# Fitting a nanobody to a DUF1491 protein

How can a binder cover an oily surface without stranding the charges that run through it? That was the problem posed by this DUF1491 family protein from Rhodobacterales, where a helix mixed aromatic and aliphatic side chains with lysine and arginine, beside an N-terminal loop. All structures and binding effects here were inferred by computation, not observed.

The target: MNVRITTEFWISAYRKRLQLLEIPAFVVKKGDDTAGSILIKLNRLDGNAELFHRTLNENFDREWTLFSAASETEIDNTITQQLKFDADLWVLEVEDKNGRHLLDDKSLNA

The starting nanobody: QVQLQESGGGLVQAGGSLRLSCAASGNTFSLFLMGWYRQAPGKEREFVAAITLDGSTEYADSVKGRFTISRDNAKNTVYLQMNSLKPEDTAVYYCASILSGYWGQGTQVTVSS

Co-folded model of the target and the binder:
Amino acid sequence: MNVRITTEFWISAYRKRLQLLEIPAFVVKKGDDTAGSILIKLNRLDGNAELFHRTLNENFDREWTLFSAASETEIDNTITQQLKFDADLWVLEVEDKNGRHLLDDKSLNA
Amino acid sequence: QVQLQESGGGLVQAGGSLRLSCAASGNTFSLFLMGWYRQAPGKEREFVAAITLDGSTEYADSVKGRFTISRDNAKNTVYLQMNSLKPEDTAVYYCASILSGYWGQGTQVTVSS
Repeated sequence: MNVRITTEFWISAYRKRLQLLEIPAFVVKKGDDTAGSILIKLNRLDGNAELFHRTLNENFDREWTLFSAASETEIDNTITQQLKFDADLWVLEVEDKNGRHLLDDKSLNA
Repeated sequence: QVQLQESGGGLVQAGGSLRLSCAASGNTFSLFLMGWYRQAPGKEREFVAAITLDGSTEYADSVKGRFTISRDNAKNTVYLQMNSLKPEDTAVYYCASILSGYWGQGTQVTVSS
């Protein structure tokens, strides 16, 4: 029983939406198609990056939350650590100097 | 900014059909991925169906073959055609703008045995 859209479908739709603004989004690591968790690395192209992940709230809305903001090297090390223990994890890299990750989480906009 | 309004809910006998509509306000960008979720009393909200702007669809296993999601982009409206309804389909159905995180108020669907 799937109570959520599949991760693969979500990621496909997310990347297509970014394509409308010509924002590059790469699948750095493929995870489980059905229920894999997702990390989004925002590369601001200035040596710094932000890592986002999603948590589930009481209304079953998934909210994108800033996991970490640091140098790109430090963010990459964090990603490597996460992948060592979760083979099902997806990692996407979004590259935009203006930070347009388009995750549309109201908590990130407020 | 997105506003979503569901309609078309009601009481229907098992085996029957019902069509839900979701009138949306927003732009192509905010309405790129639209979907339907449902919530029965005492249960978590669950995915039903989703459709992208370009027509790609996905369905929950429990509704595959019985439900069809569609959209009319000229009217900014998303539909859920529900056939072969079962009592287990009884729930409040919510329209959602999935990537932008907006939800409608819901419409009640009750399937009697």

Numbering runs sequentially along each chain, without an antibody scheme. The nanobody's three binding loops, CDR1 to CDR3, met the helix, while its framework lay against the target's N-terminus. Each candidate was compared with the reference, the best design up to that point.

## 1. Position 57

With T to Y at position 57, in CDR2, the binder was predicted to bind better. Both side chains only grazed the target's F9, so the contacts did not explain the gain. This candidate became the reference.

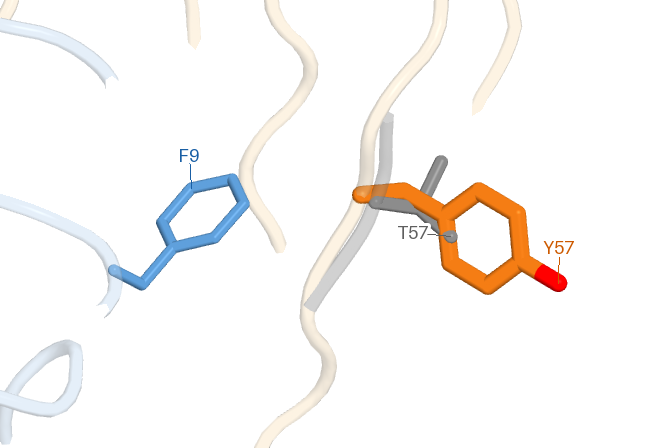
T to Y at position 57 near target F9, with the old side chain gray, the new one orange and target residues blue. The close-ups each come from a single predicted structure, whose polar contacts are dashed; only those that persist from model to model count as bonds in the text.

## 2. Positions 56 and 57

Binding-wise, the candidate with S to G at position 56 and Y to L at position 57 was predicted to be impaired. The serine had rested against the target's F9 and hydrogen-bonded to its K16. Glycine, lacking a side chain, lost the bond and hardly reached F9, while leucine brushed F9 as tyrosine had. The serine seemed the likelier loss, though the edits came together. We kept neither.

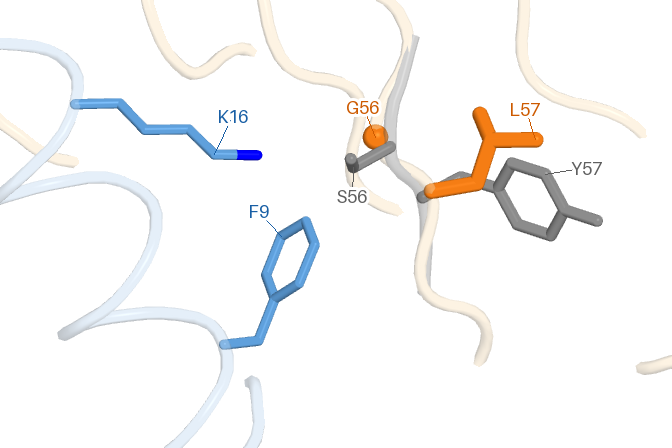
S to G at position 56 and Y to L at position 57, with target F9 and K16.

## 3. Position 100

With S to I at position 100, in CDR3, predicted binding stayed about level. Isoleucine traded a hydrogen bond to the target's R17 for glancing contacts with R17, L103 and D105. Perhaps that bond was worth little, or the new contacts offset it. Serine stayed.

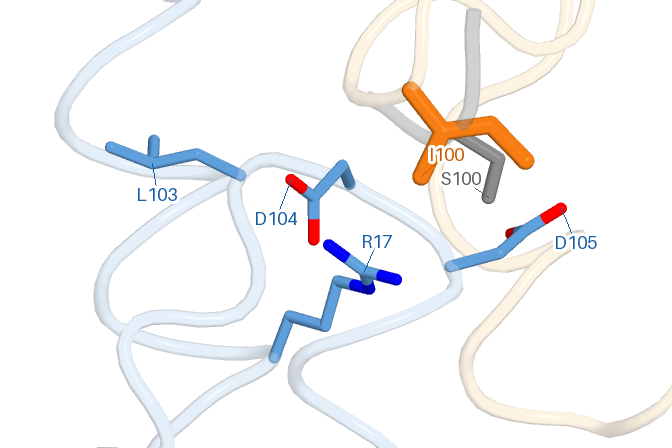
S to I at position 100, with target R17, L103, D104 and D105.

## 4. Positions 58 and 59

With E to D at position 58 and Y to Q at position 59, the binder was expected to bind worse. The CDR2 glutamate had hydrogen-bonded to both the backbone and side chain of the target's T6. Aspartate, a carbon shorter, kept the side-chain bond and contact with F9 but lost the backbone bond. Position 59 skimmed the target's N2 either way, and binder L99 came away from target Y14. Shorter reach may have mattered, but neither edit was isolated, and both were dropped.

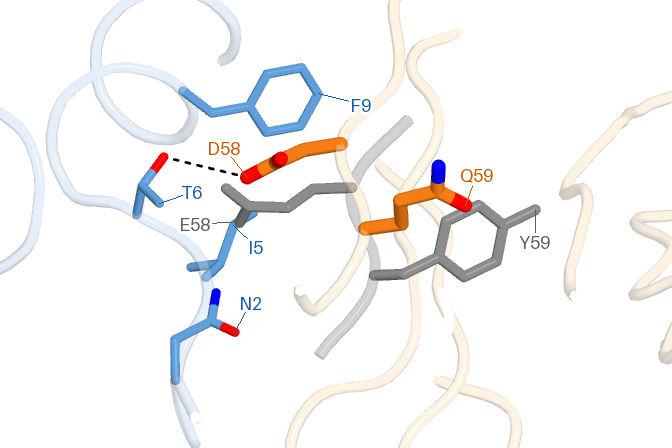
E to D at position 58 and Y to Q at position 59, with target N2, I5, T6 and F9.

## 5. Position 56

The candidate with S to R at position 56 was severely impaired in predicted binding. Arginine found a hydrogen bond to the target's S12 but gave up serine's contacts with F9 and K16. Binder D54 also lost its salt bridge to K16. A long, positive side chain probably fitted poorly beside that lysine, and the reference stood.

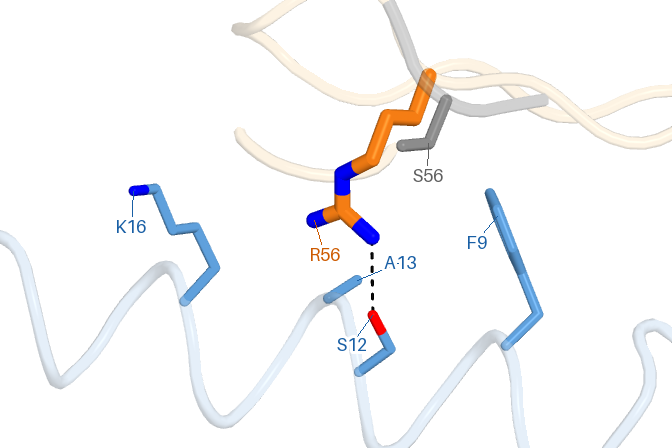
S to R at position 56, with target F9, S12, A13 and K16.

## 6. Position 32

With F to M at position 32, in CDR1, computed binding fell sharply. The ring had nestled among the target's A13, K16, R17 and L20; methionine no longer packed against A13. Lysine and arginine have hydrocarbon stems, and a broad ring plausibly covered this patch better than a thin, flexible chain. Phenylalanine stayed.

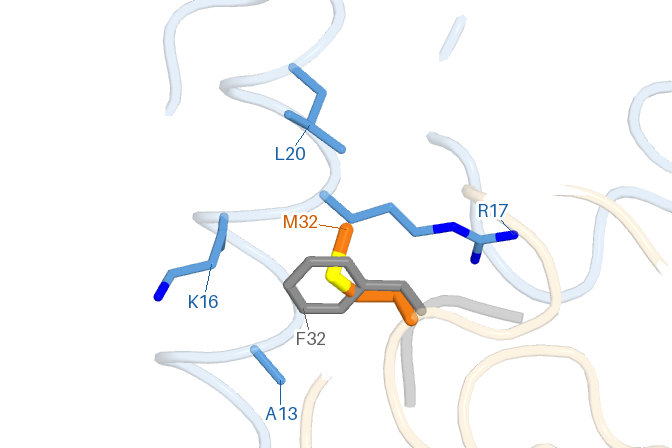
F to M at position 32, with target A13, K16, R17 and L20.

## 7. Positions 54 and 57

With D to E at position 54 and Y to F at position 57, the model had the binder binding worse. Glutamate carried the same charge, yet the salt bridge to the target's K16 dwindled to a faint touch. Position 57 still only grazed F9. A misplaced carboxylate was a reasonable suspect, although the edits were not separated. Neither was retained.

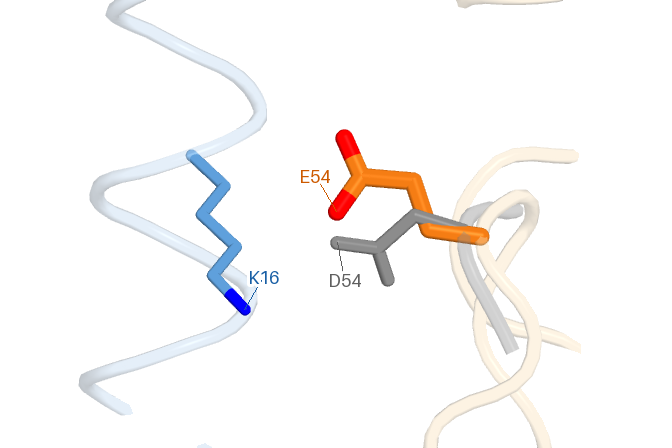
D to E at position 54, with target K16.

## 8. Positions 28 and 100

Binding-wise, the candidate with T to I at position 28 and S to D at position 100 was predicted to be improved. In CDR1, isoleucine just reached the target's L20, where threonine had made no lasting contact. Aspartate turned the hydrogen bond with target R17 into a salt bridge and lay against target D105. Meanwhile, binder R45 lost a salt bridge to target D61, and binder L99 left target A13. The new charge pair offered an attractive explanation, but the gain belonged to both edits together. Both entered the reference.

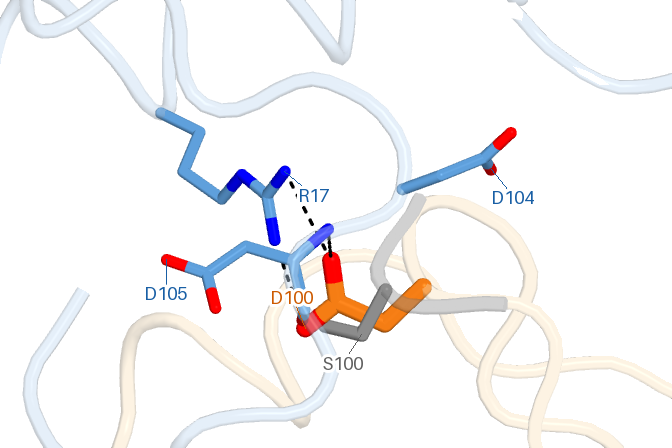
S to D at position 100, with target R17, D104 and D105.

## 9. Position 100

With D to Y at position 100, predicted binding dropped steeply. Tyrosine could not replace aspartate's charge opposite the target's R17, and its bulk may have been awkward. The model found no reliable placement, so we could not read the new contacts. Aspartate stayed.

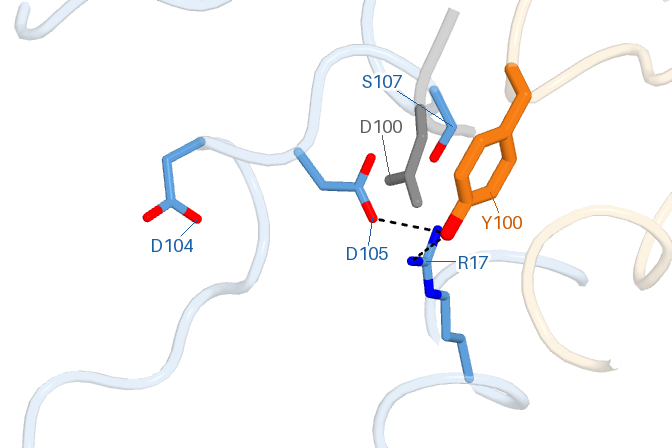
D to Y at position 100, with target R17, D104, D105 and S107.

## 10. Position 27

With N to D at position 27, the binder was expected to bind about the same. Neither residue at this CDR1 position touched the target consistently, so the added charge apparently had no partner. The edit was not kept.

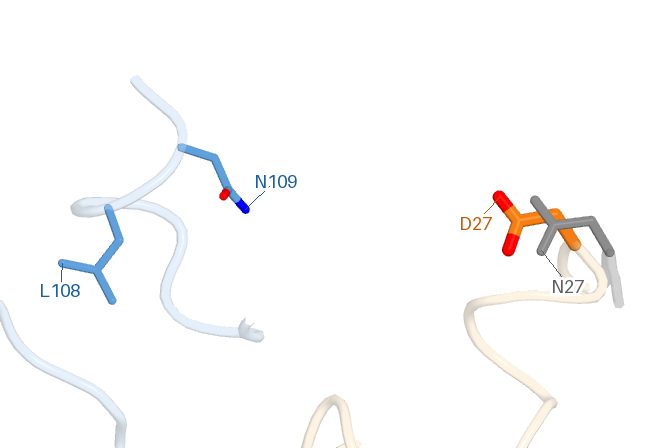
N to D at position 27, with target L108 and N109.

## 11. Position 33

The candidate with L to F at position 33 was heavily impaired in modelled binding. This CDR1 leucine had fitted against the target's F9 and A13. A rigid ring may have been too large there, but without a trustworthy pose that remained a guess. Leucine stayed.

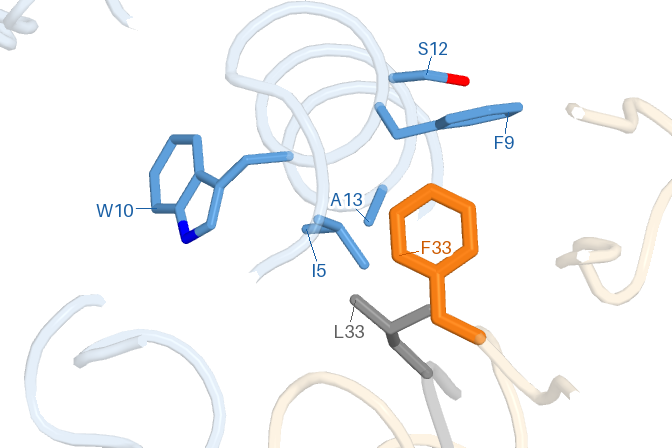
L to F at position 33, with target I5, F9, W10, S12 and A13.

## 12. Positions 32 and 100

With F to D at position 32 and D to S at position 100, computed binding fell a long way. The new aspartate formed a salt bridge with the target's R17 but abandoned the ring's packing on A13, K16 and L20. Serine reduced the bridge from position 100 to a hydrogen bond. Either edit could have hurt, and the new bridge did not rescue the pair. Both were discarded.

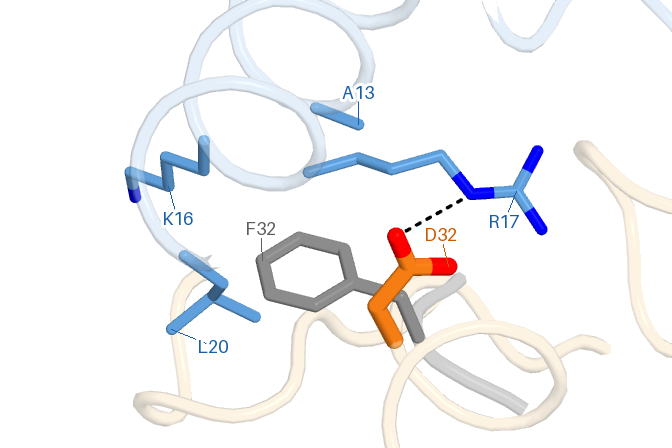
F to D at position 32, with target A13, K16, R17 and L20.

## 13. Position 100

With D to E at position 100, the binder was predicted to bind far worse. Notice that the salt bridge to the target's R17 survived; only the packing against D105 disappeared. The contacts hardly accounted for so large a loss, though the extra carbon may have strained the fit. Charge alone seemed insufficient, and aspartate stayed.

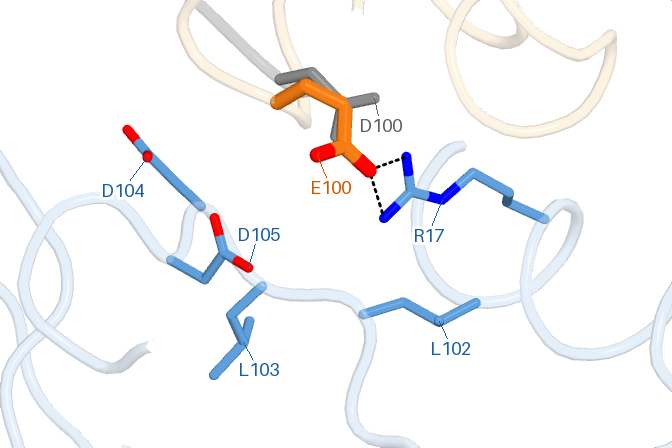
D to E at position 100, with target R17, L102, L103, D104 and D105.

## 14. Positions 56 and 100

Binding-wise, the candidate with S to R at position 56 and D to S at position 100 was predicted to be greatly impaired. Arginine again swapped the target's F9 and K16 for S12, and binder D54 again lost its bridge. Serine 100 merely brushed target R17, D104 and K106. Binder F29 lost its packing on R17, while binder S62 picked up target M1. Arginine had been costly by itself, so we could not judge serine's share. Neither was kept.

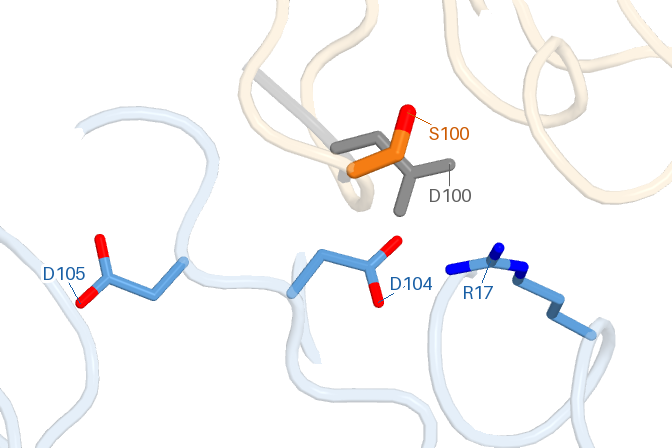
D to S at position 100, with target R17, D104 and D105.

## 15. Position 57

With Y to L at position 57 alone, predicted binding held roughly steady. Both residues barely met the target's F9, so a ring appeared unnecessary. That pointed to glycine as the likely cause of the loss in candidate 2. Tyrosine stayed.

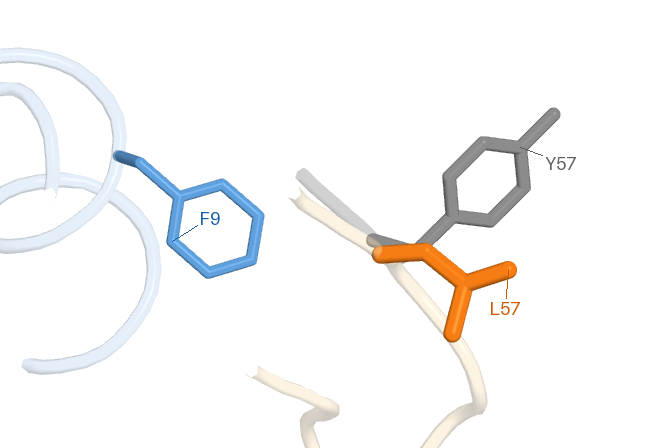
Y to L at position 57, with target F9.

## 16. Position 101

With G to L at position 101, in CDR3, the binder was expected to bind much as before. A slight touch on the target's K106 gave way to slight touches on R62 and D104. These polar neighbors presumably offered leucine little to bury against, and glycine stayed.

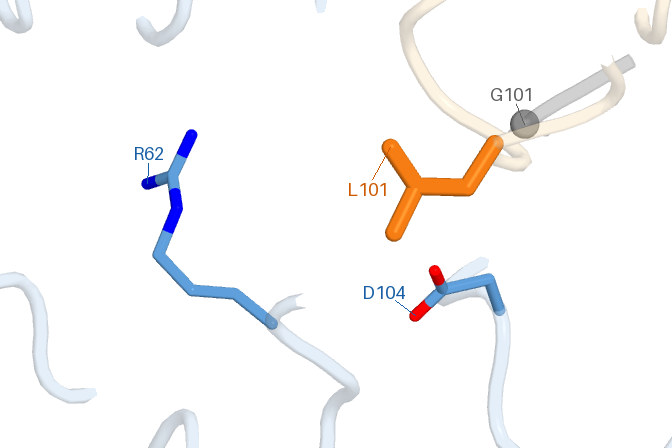
G to L at position 101, with target R62 and D104.

## 17. Position 29

The candidate with F to L at position 29, in CDR1, showed improved predicted binding. Leucine preserved the backbone hydrogen bond to the target's R17 and the packing on R17, L20 and L21. The smaller side chain may have settled more comfortably, but the unchanged contacts could not tell us. We kept it.

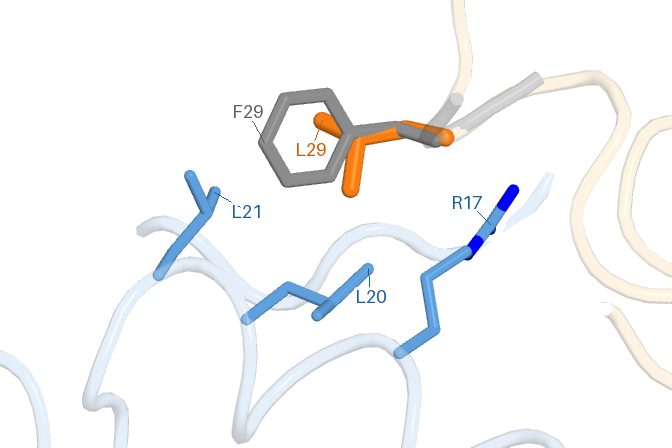
F to L at position 29, with target R17, L20 and L21.

## What this target wants

That last candidate was the best overall, carrying I28, L29, Y57 and D100. It was predicted to bind far better than the start, with a confidently modelled interface.

The final nanobody: QVQLQESGGGLVQAGGSLRLSCAASGNILSLFLMGWYRQAPGKEREFVAAITLDGSYEYADSVKGRFTISRDNAKNTVYLQMNSLKPEDTAVYYCASILDGYWGQGTQVTVSS

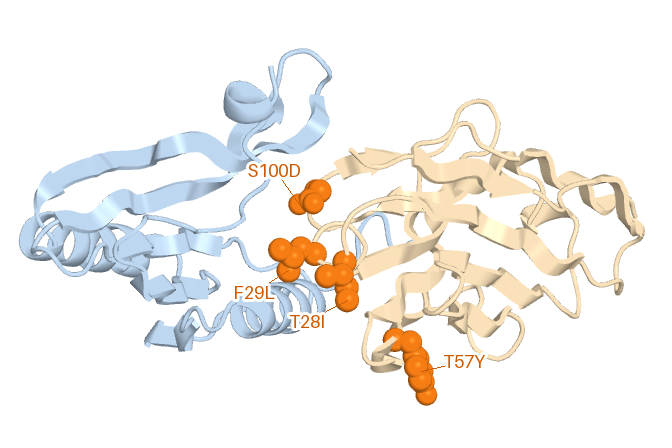
The final complex, with the target pale blue, the binder pale orange and side chains that differ from the start as orange spheres.

Along the helix, the predictions favored closely fitted hydrophobic side chains: binder L29 against target R17, L20 and L21, the ring of F32 between target A13 and L20, and L33 against target F9 and A13. Binder L99 covered target W10, Y14 and R17, while the backbones of F47 and D61 held the target's N-terminus, though these positions were never edited.

Among polar groups, the predictions favored particular lengths. Binder D54 and the small S56 met target K16, D100 paired with target R17, and the longer E58 reached target T6; the evidence for D54 and E58 came from paired edits. Positions 27 and 101 tolerated the changes tried, and position 57 accepted leucine in place of tyrosine.

The predictions argued against replacing the ring at 32, enlarging 33, putting arginine or probably glycine at 56, and exchanging the aspartate at 100 for glutamate or tyrosine. Here, keeping a side chain oily or acidic was not enough to preserve predicted binding; its size and reach seemed to matter too.